The target is a cation transporter from Xanthomonas, and the sequence shown may be one domain of it.

Target sequence: MNTASPENLMTRQGTQHGIPYTVVARQLERHRVVLEILQVDGQSVPLTGSPTFGSLQAALDIGSKLAEQSIGELVRTQALAHATPPGGASG

Starting binder sequence: SSAAERFKRFVEDVAKGLSSRDRLNFIALALQSMIPNPEVREKYAKRLAKAIRRDDPDEVIKVLEEIKEDEPDLAEVAEAAIEAVEEIRRERQ

Here is the predicted structure of the unmutated complex.
């Protein structure tokens, strides 16, 4: 059973600050590519209203930038949480 | 640098090669990816998708204003997104 054509899909995996991400783009037409899947740390990020791009490389590059930006903000948020003592430090 | 400044720089860098419609869509995706609570993220993603299908910056701004009010931790980023969408609105006039 075919779920997708491999010729129409390209996947890029990377890491940022030790957190893995995955980007999947699908070629819909000659110059229409959709960013189909964005995962950060194994969790899917919703892509409702996804933009289209002129190439698979563009979609993958922009998807990677979105993932890396999201990871950067997550890490900064976690650093701020460590600066505030949690209620369960002793125990 | 602040989260709002990083978001603006990110949007400006990516948006240079995008049509006005694709810029609006990209801003919405970029903002959504920064919402840590998945239930909140899904709620606003659905509403942003409706506004994006209409290609209507005013509707996108309405949703972003609600995010700013409901999510104080994202208020500065939501405001930066609003400013980016207002630039699109100005360009279309």
């Amino acid at each position: 059973m075919n779920t997708a054509s491999p010729e129409n899909l390209m996947t890029r995996q990377g890491t940022q600050h030790g957190i893995p991400y995955t980007v999947v783009a699908r070629q819909l037409e000659r110059h229409r590519v959709v960013l189909e899947i964005l995962q950060v740390d194994g969790q899917s990020v919703p892509l409702t209203g996804s933009p289209t791009f002129g190439s698979l490389q563009a979609a993958l590059d922009i998807g990677s930038k979105l993932a890396e930006q999201s990871i950067g903000e997550l890490v900064r948020t976690q650093a701020l949480a460590h600066a505030t003592p949690p209620g369960g430090a002793s125990g | 640098s602040s989260a709002a400044e990083r978001f603006k720089r990110f949007v400006e860098d990516v948006a240079k090669g995008l049509s006005s419609r694709d810029r609006l869509n990209f801003i919405a995706l970029a903002l959504q990816s920064m919402i840590p609570n998945p239930e909140v993220r899904e709620k606003y993603a659905k509403r942003l998708a409706k506004a994006i299908r209409r290609d209507d910056p005013d509707e996108v701004i309405k949703v972003l204003e609600e995010i700013k009010e409901d999510e104080p931790d994202l208020a500065e980023v939501a405001e930066a997104a609003i400013e980016a969408v207002e630039e699109i609105r100005r360009e279309r006039q």

All structures and binding outcomes described here were computed by models, and none was measured in a laboratory.

## Round 1: A3R

The first swap, A3R, was made in helix 1 of the binder. It left computed binding about level with the parent sequence (the best design so far, here the starting one), so A3 stayed. The alanine had only grazed the target's E73. The arginine lay against E73 and R76 and formed a salt bridge with E73, but it also brought its positive charge close to that of R76. The binder's R6 already paired with E73, so the second arginine may have added little that was new.

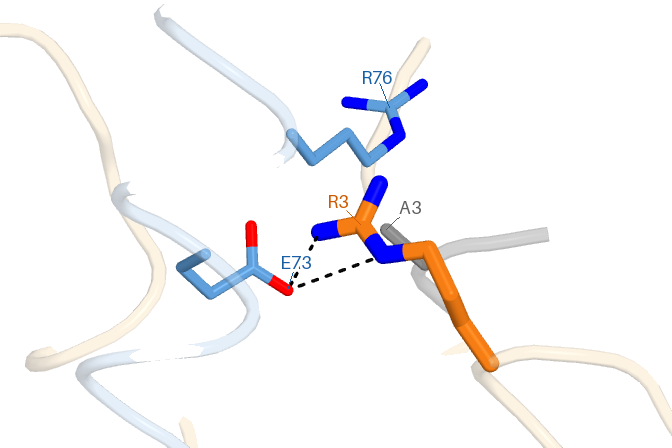
Close-up of A3R beside target residues E73 and R76, with the old side chain in gray, the new one in orange and the target in blue. In every panel, a dashed line is a polar contact in that particular model; the text counts only contacts that most of the models share.

## Round 2: F26M and Q32E

Two swaps in helix 2 of the binder, F26M and Q32E, were made together. The pair was predicted to boost binding by a large margin, and both were carried into the parent sequence. F26 had rested on I62 and L66, in a helix of the target; M26 kept only I62. Q32 had made slight contact with P46 and T48, while E32 made no lasting contact. L29 also lost its contact with L47. Because the listed contacts shrank, they do not explain the gain, and the two swaps were never tested apart.

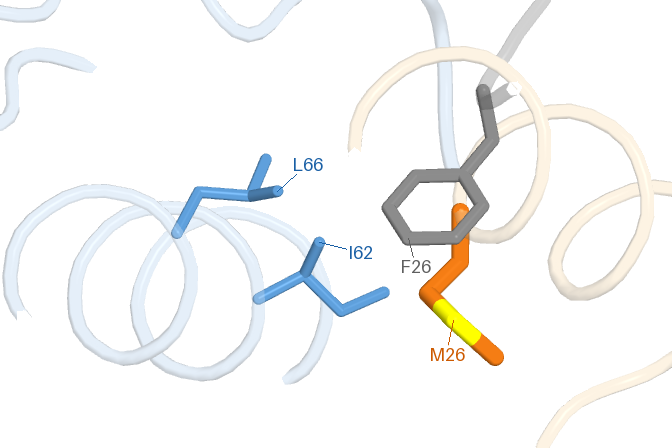
Close-up of F26M beside target residues I62 and L66.

## Round 3: F10N

F10N changed a residue in helix 1 of the binder. Computed binding went up, and N10 joined the parent sequence. The phenylalanine had covered K65, L66 and Q69 on the target; the shorter asparagine touched only K65. Elsewhere, the binder's L18 reached A58, M34 reached Q69, and the backbone of A30 formed a hydrogen bond with Q69. One possible reason is that a small polar side chain suits a spot beside a lysine and a glutamine better than a large aromatic ring does.

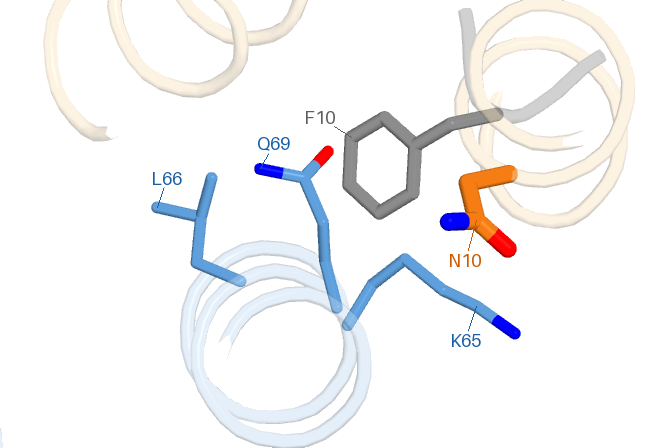
Close-up of F10N beside target residues K65, L66 and Q69.

## Round 4: L29A and A45E

This round paired L29A, in helix 2 of the binder, with A45E, in helix 3. Together they were expected to hurt binding badly, and neither was kept. In the parent sequence, L29 sat against P51, F53 and L66, and A45 lay on T48. The model could not place the variant reliably, so there were no new contacts to compare. Losing leucine's greasy bulk may have contributed, but the round cannot separate that from the effect of the new negative charge at position 45.

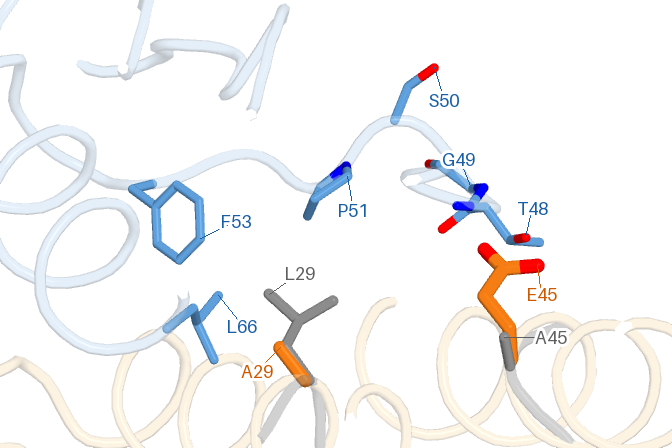
Close-up of L29A and A45E, laid onto the earlier design's pose, with target residues T48, G49, S50, P51, F53 and L66.

## Round 5: K46H

K46H was a swap in helix 3 of the binder. Computed binding hardly moved, and K46 was retained. The lysine had brushed T48, in a loop of the target, whereas the histidine settled more fully against it. That small extra contact with one threonine was probably too minor to matter.

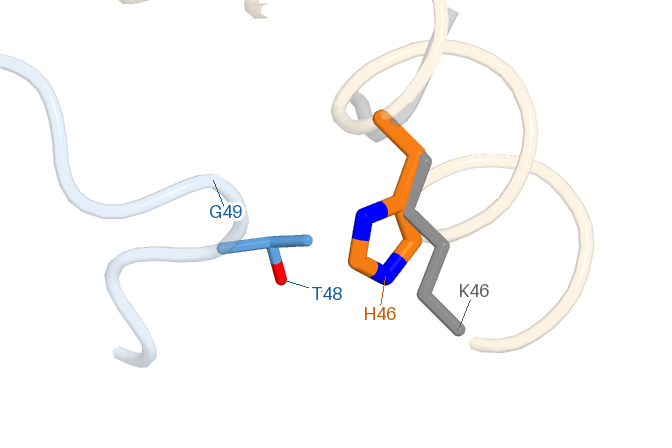
Close-up of K46H beside target residues T48 and G49.

## Round 6: R6L

R6L replaced a charged residue in helix 1 of the binder with a greasy one. It was predicted to diminish binding severely, and R6 was kept. The arginine had formed a salt bridge with E73 and lain along R76, despite sharing that residue's positive charge. The leucine kept only a faint contact with R76. The likely reason is that leucine has no charge with which to answer E73.

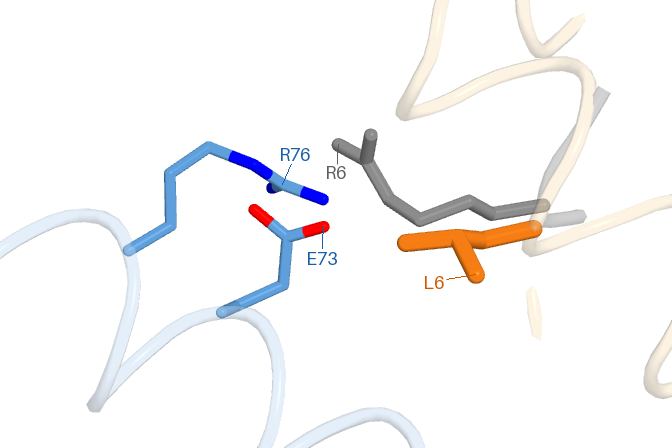
Close-up of R6L beside target residues E73 and R76.

## Round 7: D22Q

D22Q fell in helix 2 of the binder, facing a loop of the target. The swap was expected to hurt binding greatly, so D22 remained. The aspartate had rested on F53, and its side chain had formed a hydrogen bond with the backbone of G54. With glutamine, the modelled complex was too uncertain to show what replaced those contacts. Glutamine is polar too, but it is longer and uncharged, which may be why it was a poor stand-in.

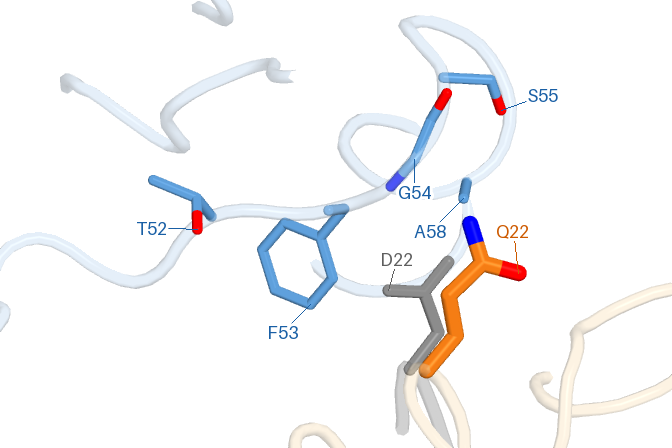
Close-up of D22Q, laid onto the earlier design's pose, with target residues T52, F53, G54, S55 and A58.

## Round 8: A49E

A49E placed a negative charge in helix 3 of the binder. Computed binding stayed about where it was, and A49 was kept. Both the alanine and the glutamate made only marginal contact with the target's G49. A glycine has no side chain for the glutamate's charge to engage, which fits the flat result.

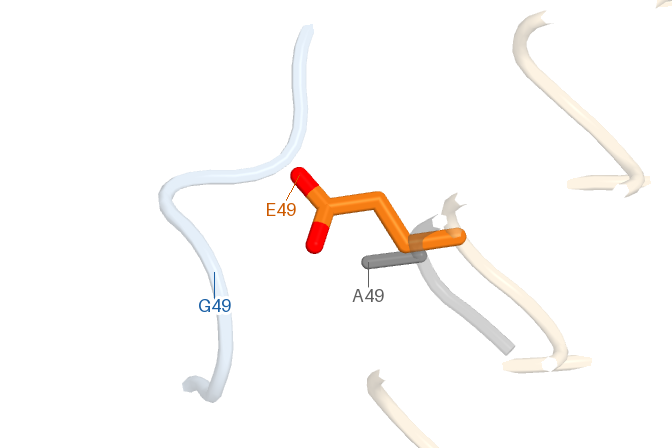
Close-up of A49E beside target residue G49.

## Round 9: A30L

A30L enlarged a residue in helix 2 of the binder. Computed binding rose, and L30 entered the parent sequence. The alanine had contributed only a backbone hydrogen bond to Q69. The leucine kept that bond and added side-chain contact with K65, L66 and Q69. N10 now hydrogen-bonded to Q69 as well, V14 touched I62, and E42 hydrogen-bonded to T48, while N25 lost its contact with F53. The gain plausibly came from greasy bulk covering a surface that alanine was too small to reach.

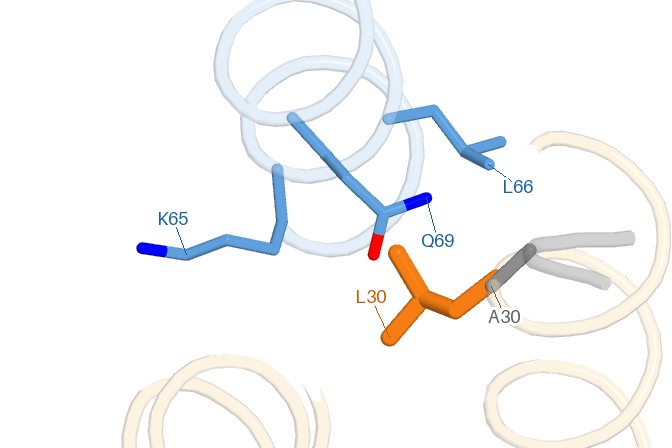
Close-up of A30L beside target residues K65, L66 and Q69.

## Round 10: N10L

N10L returned a greasy side chain to position 10 in helix 1 of the binder. It was expected to hurt binding, and N10 stayed. The asparagine had touched K65 and hydrogen-bonded to Q69; the leucine merely lay against Q69. V14 lost D61 and I62, and L30 lost K65, though N25 regained F53. Leucine cannot form a hydrogen bond through its side chain, a likely part of the cost.

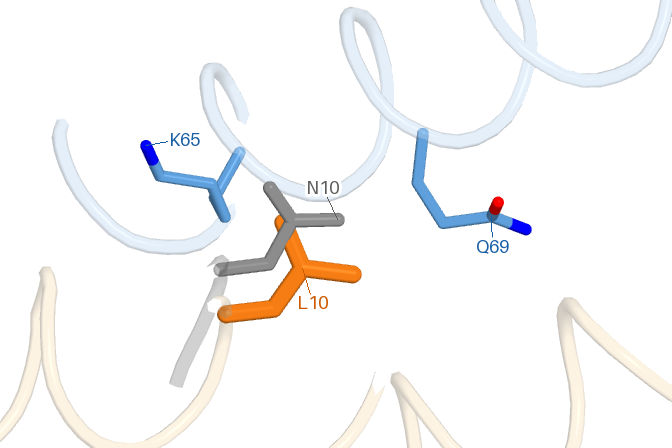
Close-up of N10L beside target residues K65 and Q69.

## Round 11: A3R

A3R was tried again in helix 1, now with M26, E32, N10 and L30 in the parent sequence. This time computed binding went down, and A3 was kept. The alanine had made no lasting contact. The arginine formed a salt bridge with E73 and lay on R76, but R6 gave up its own contact with R76, and N10 lost its hydrogen bond to Q69. The new arginine seems to have partly displaced the old one rather than adding to it.

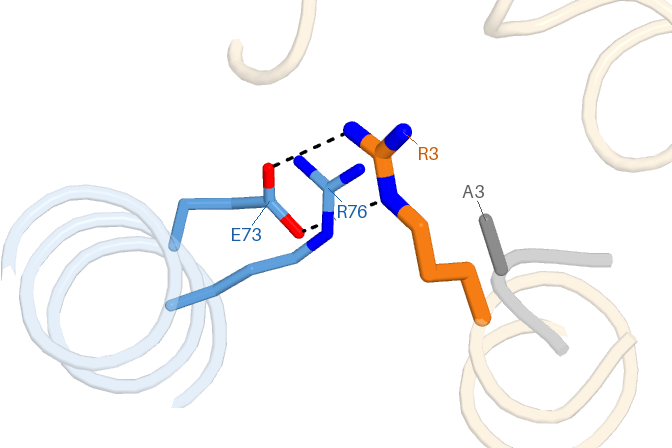
Close-up of A3R beside target residues E73 and R76.

## Round 12: D22F

D22F put an aromatic ring at position 22 in helix 2 of the binder. The swap was predicted to diminish binding drastically, and D22 was retained. The aspartate had touched F53 and held the backbone of G54 through a hydrogen bond. The variant had no dependable modelled pose. Phenylalanine might have been thought a partner for F53, but its side chain cannot hydrogen-bond to G54, which may be what counted.

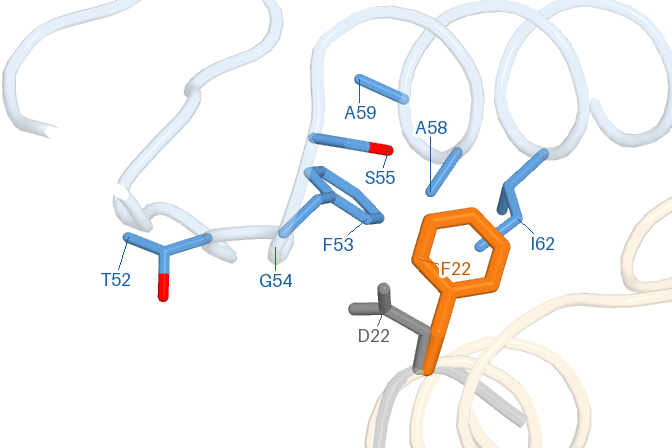
Close-up of D22F, laid onto the earlier design's pose, with target residues T52, F53, G54, S55, A58, A59 and I62.

## Round 13: M34L

M34L exchanged one greasy residue for another in helix 2 of the binder. There was no real change in computed binding, and M34 stayed. The methionine had lain on Q69; the leucine did the same and also touched E73. Meanwhile, E42 lost its hydrogen bond to T48. The two side chains are similar in size and character, so a neutral result is unsurprising.

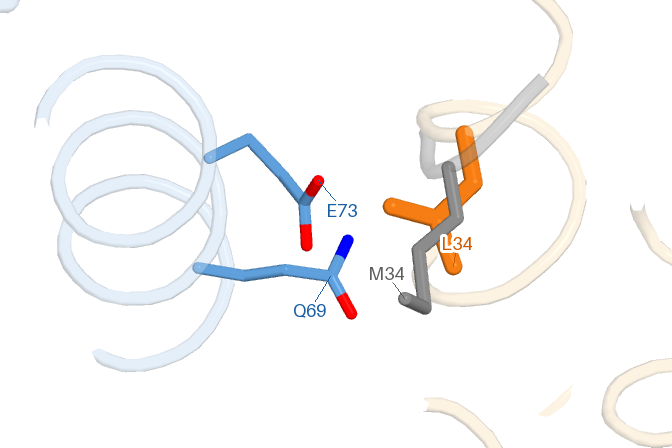
Close-up of M34L beside target residues Q69 and E73.

## Round 14: F7S and S33W

Here F7S, in helix 1 of the binder, was combined with S33W, in helix 2. The pair was expected to hurt binding heavily, and neither swap was adopted. F7 had made slight contact with Q69, and S33 had hydrogen-bonded to the same residue. No trustworthy pose emerged for the variant. Tryptophan is far bulkier than serine and may not have fitted, but the effect of F7S cannot be ruled out.

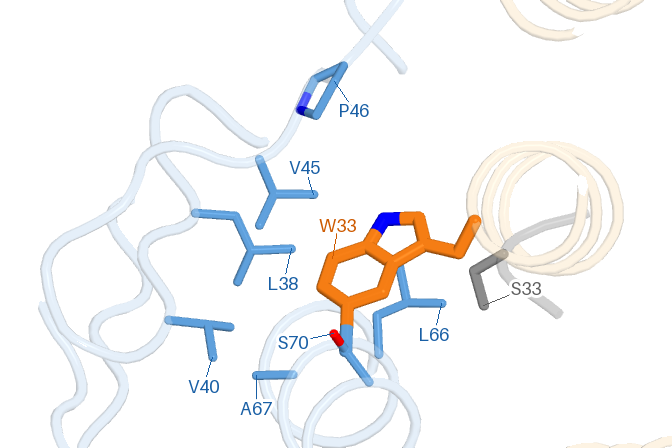
Close-up of S33W with target residues L38, V40, V45, P46, L66, A67 and S70.

## Round 15: A3R and M34L

A3R and M34L, each already tried singly, were now made together in helices 1 and 2 of the binder. Computed binding was roughly unchanged, and the parent sequence stood. R3 again paired with E73 and lay near R76, while R6 lost its contact with R76 and N10 its hydrogen bond to Q69. L34 touched E73 as well as Q69. The contact changes at R3 matched those seen when A3R alone was unfavorable, so they do not explain why the pair came out level.

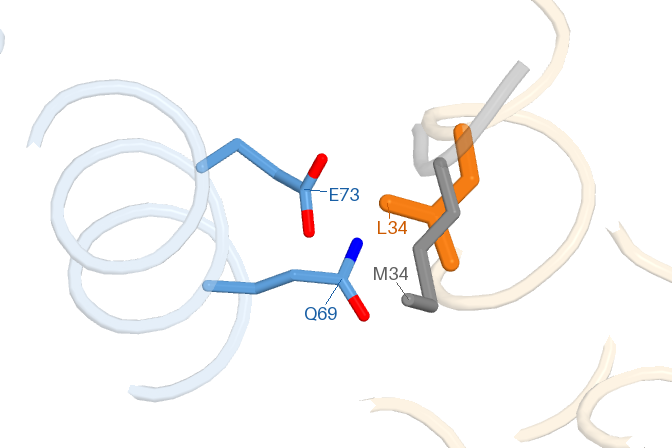
Close-up of M34L beside target residues Q69 and E73.

## Round 16: K46L

K46L tested a greasy side chain in helix 3 of the binder. Computed binding held steady, and K46 was kept. The lysine had only skimmed T48, while the leucine rested on it. A49 also gained contact with G49, but E42 lost its hydrogen bond to T48. These small gains and losses may simply have offset one another.

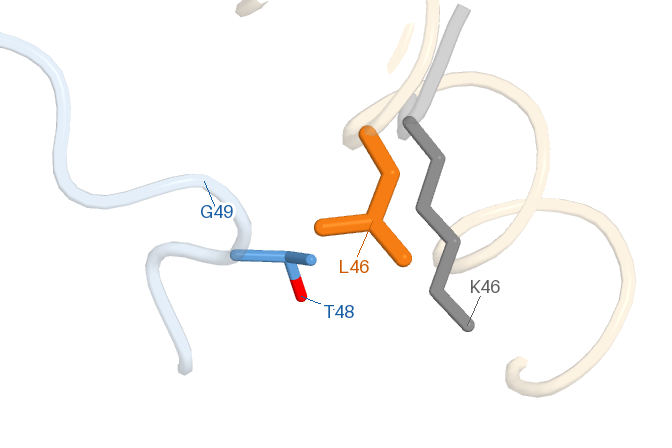
Close-up of K46L beside target residues T48 and G49.

## Round 17: N10W and D22P

This round joined N10W, in helix 1 of the binder, to D22P, in helix 2. A steep drop in computed binding followed, and both original residues stayed. N10 had touched K65 and hydrogen-bonded to Q69; D22 had touched F53 and hydrogen-bonded to the backbone of G54. The variant's pose was not reliable enough to read. Proline's side chain cannot replace the aspartate's hydrogen bond, a plausible factor, though the bulky tryptophan may also have contributed.

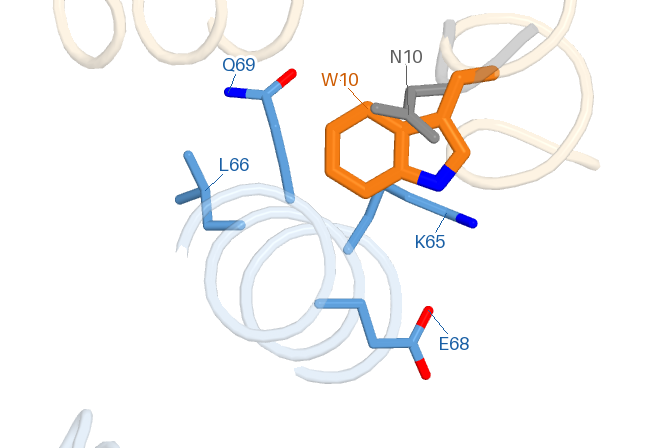
Close-up of N10W, laid onto the earlier design's pose, with target residues K65, L66, E68 and Q69.

## Round 18: N10L and N25Q

N10L came back alongside N25Q, in helix 2 of the binder. The pair made little difference to computed binding, and the parent sequence was unchanged. L10 touched Q69 but lost the asparagine's contact with K65 and its hydrogen bond to Q69. Q25 kept the side-chain hydrogen bond to the backbone of T52 and added contact with P51 and F53. D13 and L30 lost K65, and V14 lost D61. Since N10L alone had been unfavorable, the longer amide at position 25 may have compensated, but N25Q was never tried by itself.

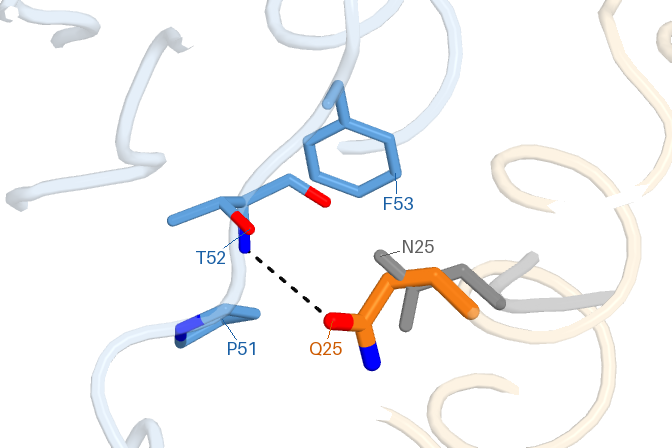
Close-up of N25Q beside target residues P51, T52 and F53.

## The resulting design

The overall best was the starting design carrying F26M, Q32E, F10N and A30L. Its predicted binding was far better than that of the start.

Final binder sequence: SSAAERFKRNVEDVAKGLSSRDRLNMIALLLESMIPNPEVREKYAKRLAKAIRRDDPDEVIKVLEEIKEDEPDLAEVAEAAIEAVEEIRRERQ

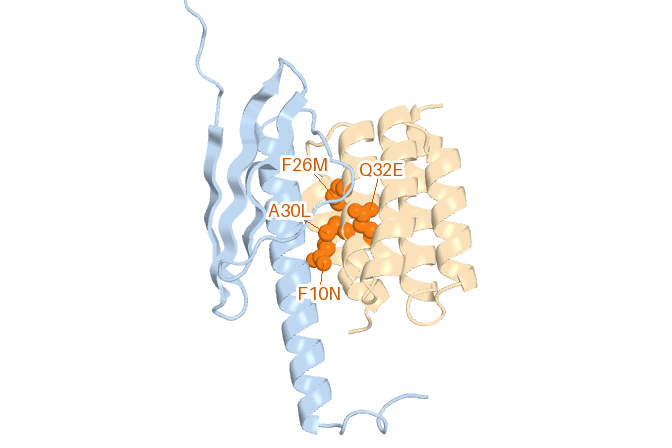
The whole final complex, with the target in pale blue, the binder in pale orange and the side chains that differ from the start as orange spheres.

## What this target wants from a binder

The predictions favored a binder whose first two helices carry most of the interface. At position 6, they favored an arginine to pair with the target's E73; leucine there was very unfavorable. A second arginine at position 3 never helped. Position 22 called for aspartate, next to F53 and G54: glutamine and phenylalanine each failed badly alone, as did proline alongside N10W.

Along K65, L66 and Q69, the predictions favored a division of labor: a small polar asparagine at position 10 and a greasy leucine at position 30. Phenylalanine and leucine at position 10 were both less favorable when tested alone, although leucine came out level when paired with N25Q. L29, against P51, F53 and L66, is probably worth keeping, as is S33 beside Q69, but each was changed only together with another residue. The same doubt covers the large gain from F26M with Q32E.

Positions 34, 46 and 49 tolerated the single swaps tried, so they offered little leverage. The main things to avoid were losing the charged or polar partners of E73 and G54, and assuming that more contacts mean stronger predicted binding.